# Mutating a minibinder against a DUF2461 protein

A phenylalanine near the N terminus was the only aromatic residue at this site on a DUF2461 domain-containing protein from Acanthopleuribacteraceae. Around it lay a helical face of aliphatic, polar and charged side chains, and a cluster of aspartates.

Target sequence: MAFLSEEFFRFFEELQSNNRKEWFHENKKRYERFVKKPFTELVQVMITLISNEGPALSVVPKEAMFRINRDIRFAKDKTPYKTHMGANVAPDGRKCKIPGFYFQVGSGGVMVAGGSYMLDKDSLYKVRQAIAKDPEALDEVLASKGFRDAFGEIKGDANKVLPKEFKEVREQQPLIARKQFYYSVELPAEEALRDDLPDRLLELYRAGKPVNLYLREALTV

Starting binder, 66 residues: IIEEIKEAIKTLDLKEVRIFLQKALAEQGKQPKTEEVKRNIKTTAKLIVAINEGKTKEELMKIALS

Predicted starting complex, target first:
Amino acid sequence: MAFLSEEFFRFFEELQSNNRKEWFHENKKRYERFVKKPFTELVQVMITLISNEGPALSVVPKEAMFRINRDIRFAKDKTPYKTHMGANVAPDGRKCKIPGFYFQVGSGGVMVAGGSYMLDKDSLYKVRQAIAKDPEALDEVLASKGFRDAFGEIKGDANKVLPKEFKEVREQQPLIARKQFYYSVELPAEEALRDDLPDRLLELYRAGKPVNLYLREALTV
Amino acid sequence: IIEEIKEAIKTLDLKEVRIFLQKALAEQGKQPKTEEVKRNIKTTAKLIVAINEGKTKEELMKIALS
């Protein structure tokens, strides 16, 4: 009794070759029945499972889920629709600025991500301050077996030049130069068809949680 | 769990049913994931989503019986 069926993937395969408003509207019932509704149910389950681990979440699926529409106002590629469904399970849902649990399912399979990808200057400064205060704490978080097994290494671009107050810390903790601190993993599409997909996603949530908690604490000081 | 859910749908208003279902789903999520528990999780999630979409008690009962 899986949440997502083969029709979920067939819809996205056909959408990829027919990414136009007319085709989408002709296939709207397939989208609602086999894509949006089952994914919404999966998101409801994930909100509940993650909320059980704490802290409690009051977000509903509508607030966590991204629209299927692409924002093409200024894009070269004018295709109107994404080829996946995505959700961010976090206190403020899809708009949440603190690290959440992101997952998506589409023609390319399952992708899970967390940590901090979009850090404005003030937020980046806070994360760097936390790193500078205790450089070894970040190493301990990233060294956890669960994180390394699930995601490998933390990802993100770095600045070549650091503010003066962080330059000396770089020798002890090179990651202080990063401007992004995120992680991700991709799973084969076959895993999305399994009836244990929620348990698999929860395992990944648990694996990334220490990194998310580290960043959340840094961002709330 | 399913029989308790059916009874809740019959006897409580929809706001109370939603609260009951959210608690039921949370408890189901803590259980070992037998085939029965997985089925109950899916049914409970369907019911919560249906309430959020404005479905009637009659429609909820159809979901619970399937």

No affinity was measured here, and all structures and binding outcomes are computed predictions. Each variant was made from the current lead, initially the starting binder.

## Lysine 38 to tryptophan

The lysine 38 to tryptophan variant was predicted to bind better. On binder helix 3, Lys38 had formed a salt bridge with target Asp195, whereas Trp38 lay against target Phe3, Asp196, Pro198 and Asp199, probably burying more surface. Binder Lys33 also paired with target Asp199, and binder Glu35 no longer sat near the like-charged target Asp195. This became the current lead.

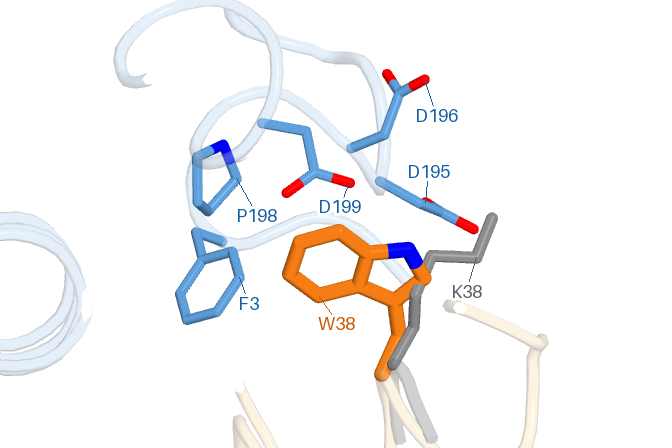
Lysine 38 (gray) to tryptophan (orange), with target Phe3, Asp195, Asp196, Pro198 and Asp199 in blue. In every panel, a dashed line is a polar contact in that particular model; the text counts only contacts that most of the models share.

## Glycine 29 to alanine, tryptophan 38 to lysine

Glycine 29 was changed to alanine and tryptophan 38 to lysine. The predicted outcome was a steep decline. Lys38 recovered its bridge to target Asp195 but gave up the ring's broad packing. Ala29, on helix 2, pressed against target Leu49 and may have added to the cost.

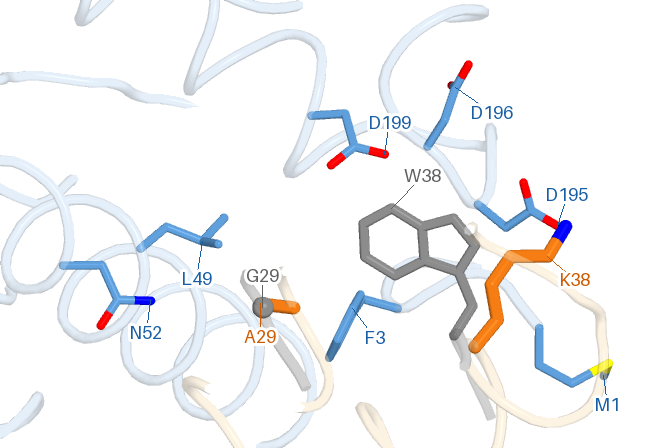
Tryptophan 38 to lysine and glycine 29 to alanine, with target Phe3, Leu49 and Asp195.

## Lysine 33 to arginine, asparagine 52 to aspartate

The computed effect of lysine 33 to arginine with asparagine 52 to aspartate was favorable. In a binder loop, Arg33 kept the bridge to target Asp199 and added packing against it. Binder residue 52 went from grazing the target to no steady contact, and binder Lys42 moved its hydrogen bond from the backbone of target Ala2 to that of Met1. Neither mutation was tested alone, and both entered the current lead.

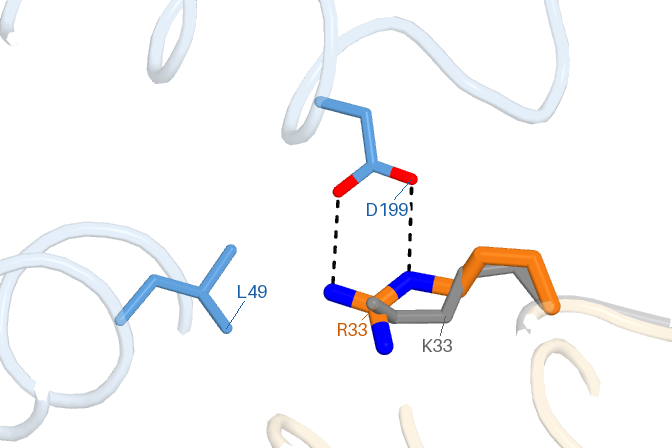
Lysine 33 to arginine, with target Leu49 and Asp199.

## Lysine 42 to leucine

With lysine 42 to leucine, predicted binding stayed put. This helix 3 position lost its hydrogen bond to target Met1 and its contact with Ala2, but still covered Met1 and Phe3, suggesting that lysine's hydrocarbon stretch mattered more than its charge. The lead kept Lys42.

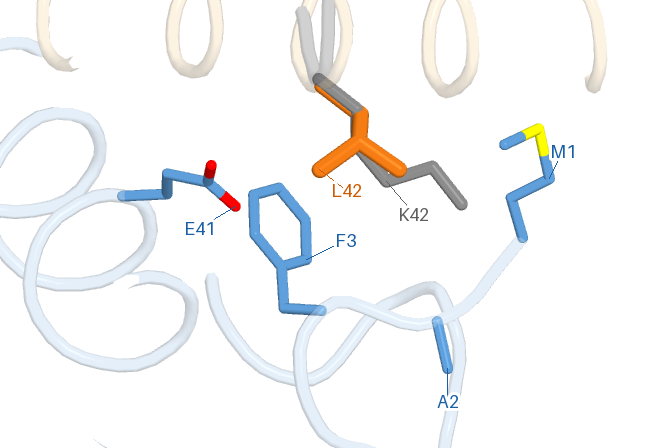
Lysine 42 to leucine, with target Met1, Ala2 and Phe3.

## Leucine 25 to tyrosine

The leucine 25 to tyrosine variant was predicted to bind far worse. Leu25, on helix 2, had rested on target Thr48. Tyr25 also reached target Gln44 and Val45, hydrogen bonding to the latter's backbone. These added contacts did not explain the loss, although the ring may have crowded the helices.

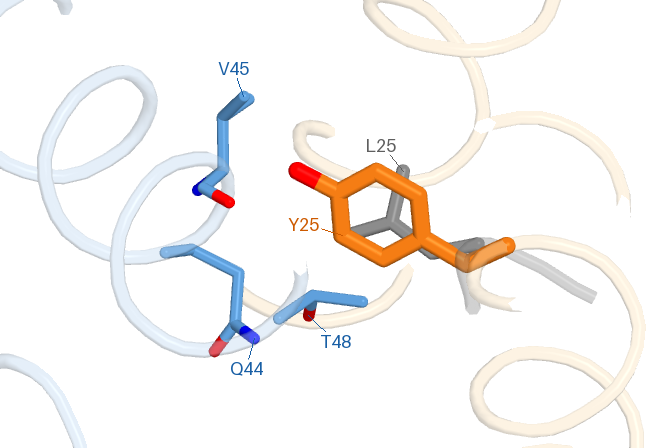
Leucine 25 to tyrosine, with target Gln44, Val45 and Thr48.

## Arginine 33 to asparagine, alanine 45 to isoleucine

Arginine 33 was changed to asparagine and alanine 45 to isoleucine. Predicted binding declined sharply, and the binder could not be placed reliably. Asparagine lacked the charge to pair with target Asp199, and isoleucine may have been too bulky where Ala45 had skimmed target Glu41 and Val45. Either could have been responsible.

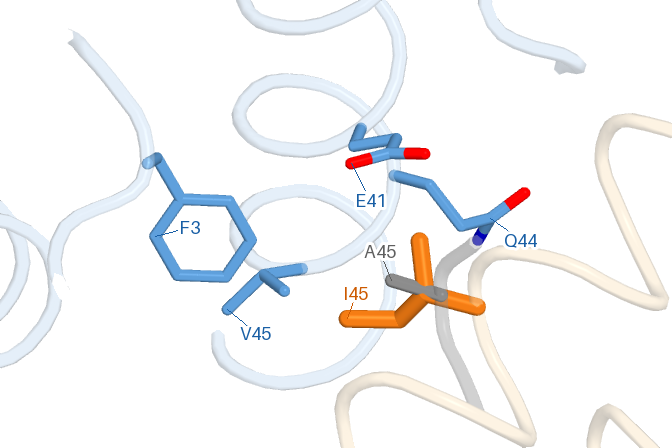
Alanine 45 to isoleucine, with target Glu41, Gln44 and Val45.

## Arginine 18 to alanine

The modelled effect of arginine 18 to alanine was neutral. Arg18, on helix 2, had only brushed target Gln44, Val60 and Pro61, so there was apparently little to lose when alanine made no lasting contact. The lead was unchanged.

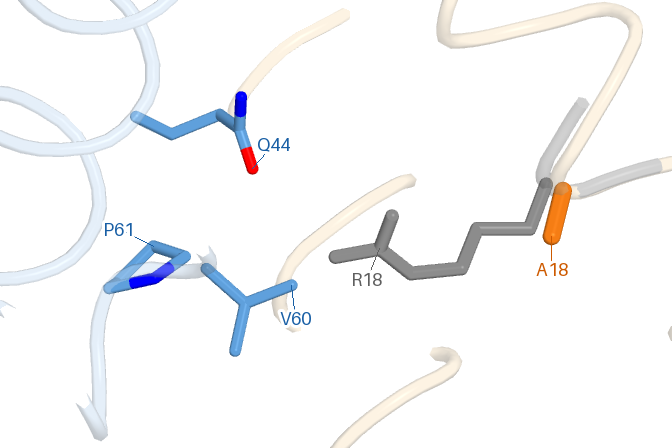
Arginine 18 to alanine, with target Gln44, Val60 and Pro61.

## Lysine 46 to arginine

With lysine 46 to arginine, expected binding held level. From helix 3, both side chains lay against target Glu41 and formed a salt bridge with it, so either cation seemed to serve. Lys46 was retained.

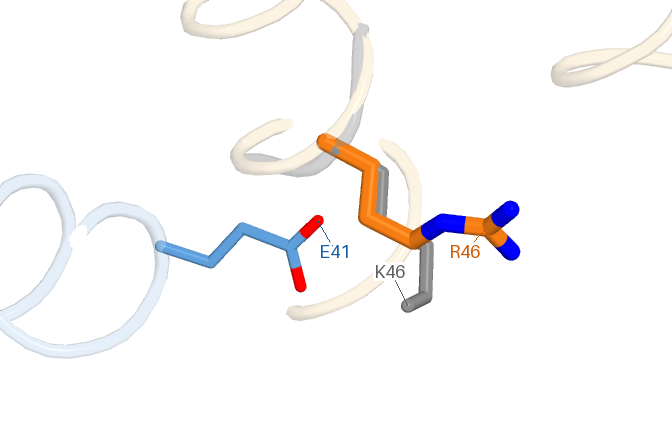
Lysine 46 to arginine, with target Glu41.

## Alanine 45 to serine

The alanine 45 to serine variant was predicted to bind about as well as the lead. Where alanine had made only glancing contact, the small hydroxyl hydrogen bonded to the backbone of target Glu41, perhaps just repaying the cost of shedding water. It was not carried forward.

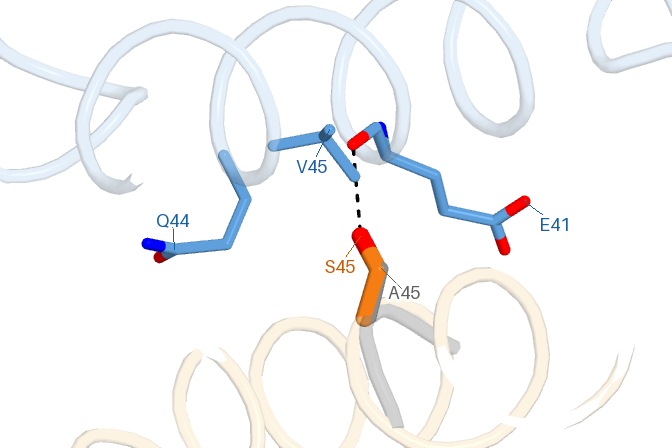
Alanine 45 to serine, with target Glu41, Gln44 and Val45.

## Lysine 42 to arginine

Lysine 42 was changed to arginine. The computed outcome was essentially no change. Arginine preserved both the hydrogen bond to the target Met1 backbone and the packing against Met1 and Phe3, largely repeating lysine's role. The lead stood.

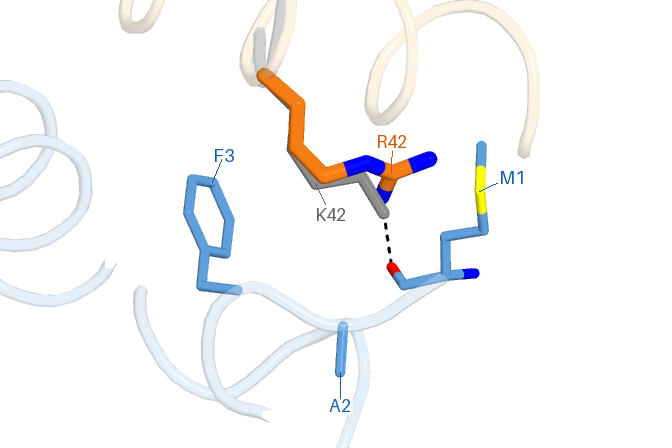
Lysine 42 to arginine, with target Met1, Ala2 and Phe3.

## Leucine 25 to tryptophan, valine 49 to alanine

The predicted effect of leucine 25 to tryptophan with valine 49 to alanine was severely detrimental, and no dependable pose emerged. A large ring near target Thr48 may have fitted poorly, echoing tyrosine, while trimming binder Val49 may have cost its packing against target Thr40 and Glu41.

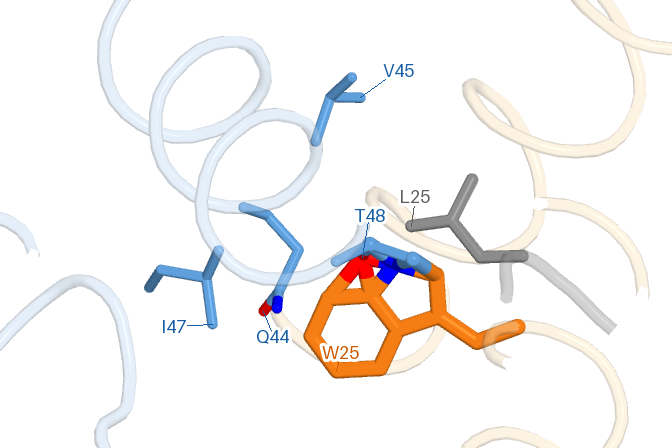
Leucine 25 to tryptophan, with target Gln44, Val45 and Thr48.

## Leucine 25 to aspartate, arginine 33 to leucine

With leucine 25 to aspartate and arginine 33 to leucine, modelled binding fell steeply, leaving the binder's placement uncertain. Burying a carboxylate near target Thr48 and removing the charge that paired with target Asp199 were both plausible causes.

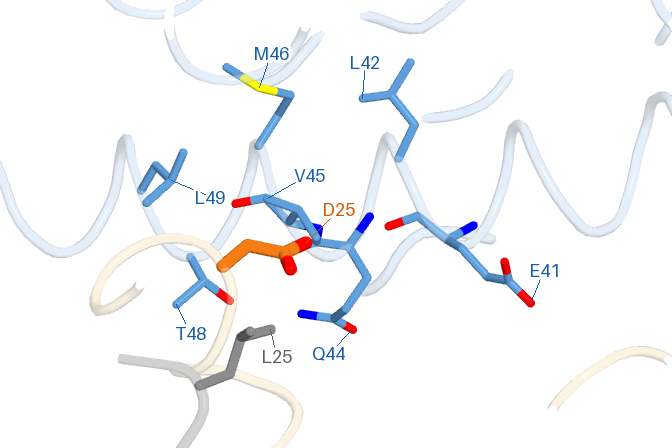
Leucine 25 to aspartate, overlaid on the earlier design's pose, with target Val45, Thr48 and Leu49.

## Arginine 33 to alanine, lysine 46 to arginine

The variant combining arginine 33 to alanine and lysine 46 to arginine was predicted to bind far worse. Ala33 scarcely reached target Asp199, and Arg46 touched target Glu41 without a salt bridge. Because Arg46 alone had been neutral, losing Arg33 was the likely cause.

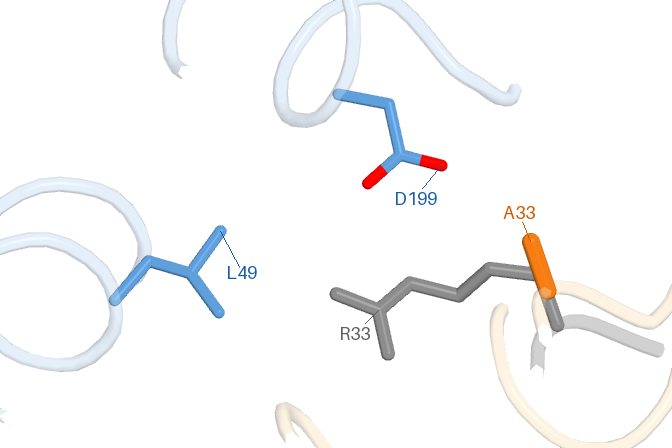
Arginine 33 to alanine, with target Leu49 and Asp199.

## Lysine 30 to arginine, arginine 33 to glutamate

Lysine 30 was changed to arginine and arginine 33 to glutamate. The predicted outcome was a large decline. On helix 2, Arg30 stayed against target Asn52 and gained a hydrogen bond to it. Glu33 held no stable contact, plausibly repelled by target Asp199, though the two effects were not separated.

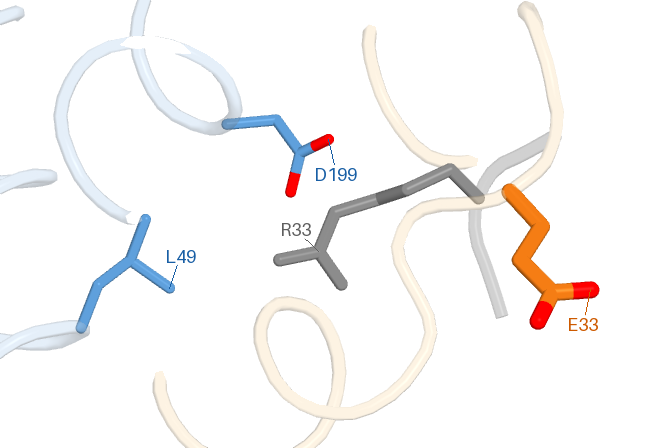
Arginine 33 to glutamate, with target Leu49 and Asp199.

## Lysine 30 to histidine, isoleucine 41 to histidine

The computed effect of lysine 30 to histidine with isoleucine 41 to histidine was strongly detrimental. His30 still met target Asn52. On helix 3, Ile41 had nestled against target Val45, whereas His41 only grazed Val45 and Leu49. A polar ring may have suited that hydrophobic patch poorly, but neither mutation was isolated.

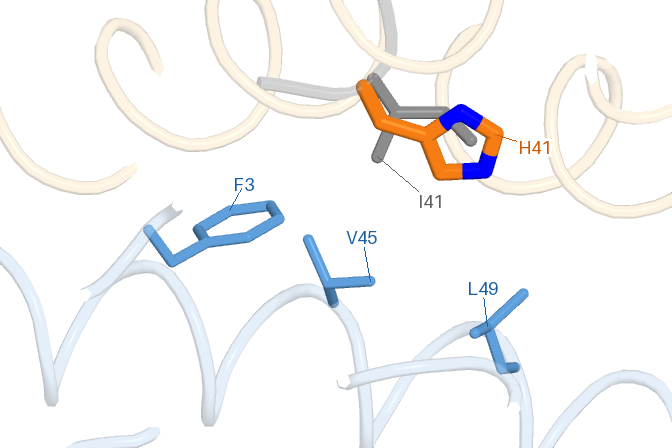
Isoleucine 41 to histidine, with target Phe3, Val45 and Leu49.

## Lysine 42 to isoleucine

With lysine 42 to isoleucine, predicted binding stayed about the same. Like leucine, isoleucine gave up the hydrogen bond but remained against target Met1 and Phe3, again suggesting that nonpolar contact sufficed. It was not adopted.

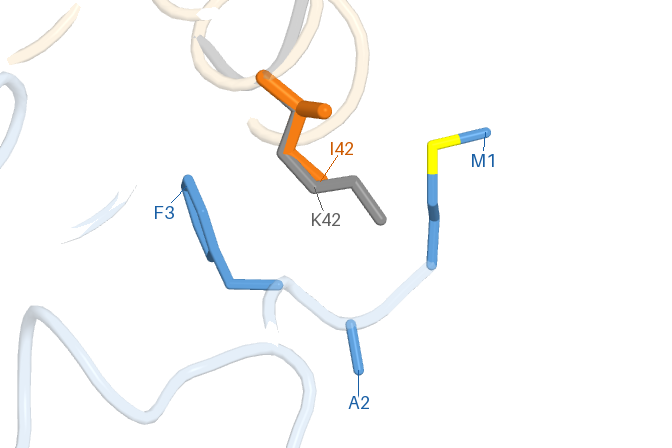
Lysine 42 to isoleucine, with target Met1, Ala2 and Phe3.

## Valine 49 to leucine, lysine 55 to isoleucine

The variant with valine 49 to leucine and lysine 55 to isoleucine was predicted to bind worse. Leu49 met target Thr40 and Glu41 as valine had. In a binder loop, Ile55 removed a positive charge near target Lys37 and made no persistent contact. The contacts left this decline unexplained.

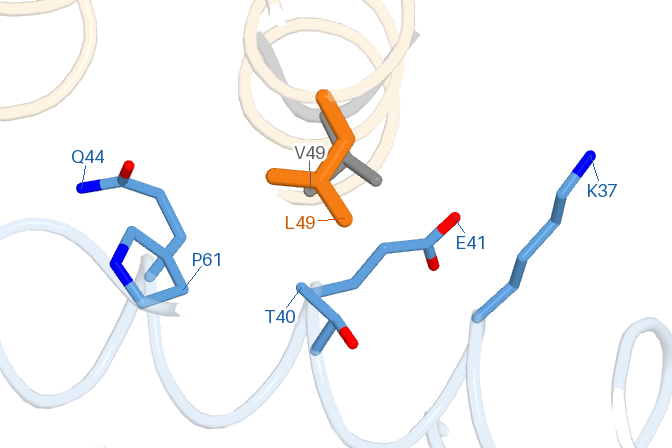
Valine 49 to leucine, with target Lys37, Thr40 and Glu41.

## Alanine 26 to leucine

Alanine 26 was changed to leucine. The outcome for modelled binding was a decline. This helix 2 position kept its backbone hydrogen bond to target Asn52 and gained packing against target Thr48 and Asn52. The contacts showed no clear penalty, though the extra bulk may have hindered close approach.

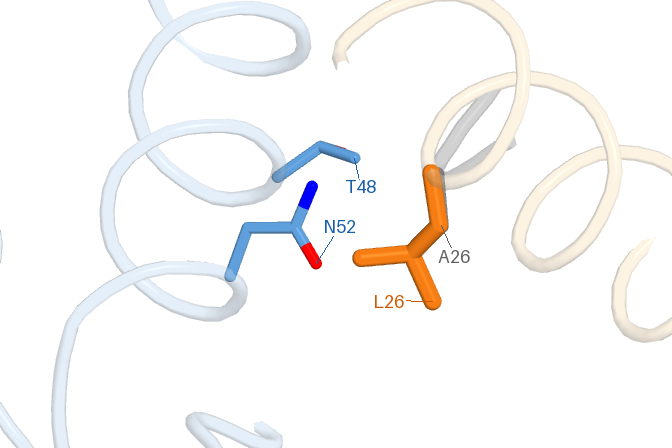
Alanine 26 to leucine, with target Thr48 and Asn52.

## The final design and the target's preferences

The best design carried lysine 38 to tryptophan, lysine 33 to arginine and asparagine 52 to aspartate. It was predicted to bind better than the start, with a confidently modelled interface.

Final sequence: IIEEIKEAIKTLDLKEVRIFLQKALAEQGKQPRTEEVWRNIKTTAKLIVAIDEGKTKEELMKIALS

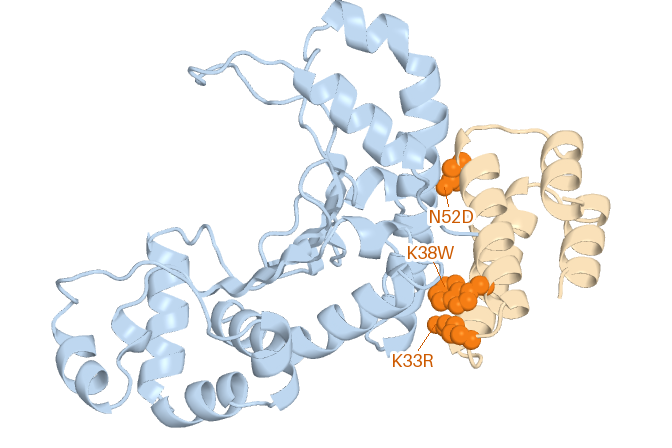
The final complex, with the target pale blue, the binder pale orange and the side chains that differ from the start as orange spheres.

The predictions favored tryptophan at binder position 38, spanning target Phe3 and Pro198, and a long cation at 33, arginine in the best design, facing target Asp199. Along the target helix, they favored keeping the binder's aliphatic side chains: Leu25 on Thr48, Ile41 on Val45, the unvaried Ile48 on Gln44, and Val49 on Thr40 and Glu41. The evidence for 41 and 49 came only from paired mutations.

Binder position 46 accepted lysine or arginine opposite target Glu41, while the unvaried Glu53 paired with target Lys37. Position 42 accepted long cationic or aliphatic side chains, and 45 accepted alanine or serine. The predictions argued against aromatic rings at binder position 25, extra bulk at 26, and neutral or acidic residues at 33, and more tentatively against a polar ring at 41 or a large side chain at 45.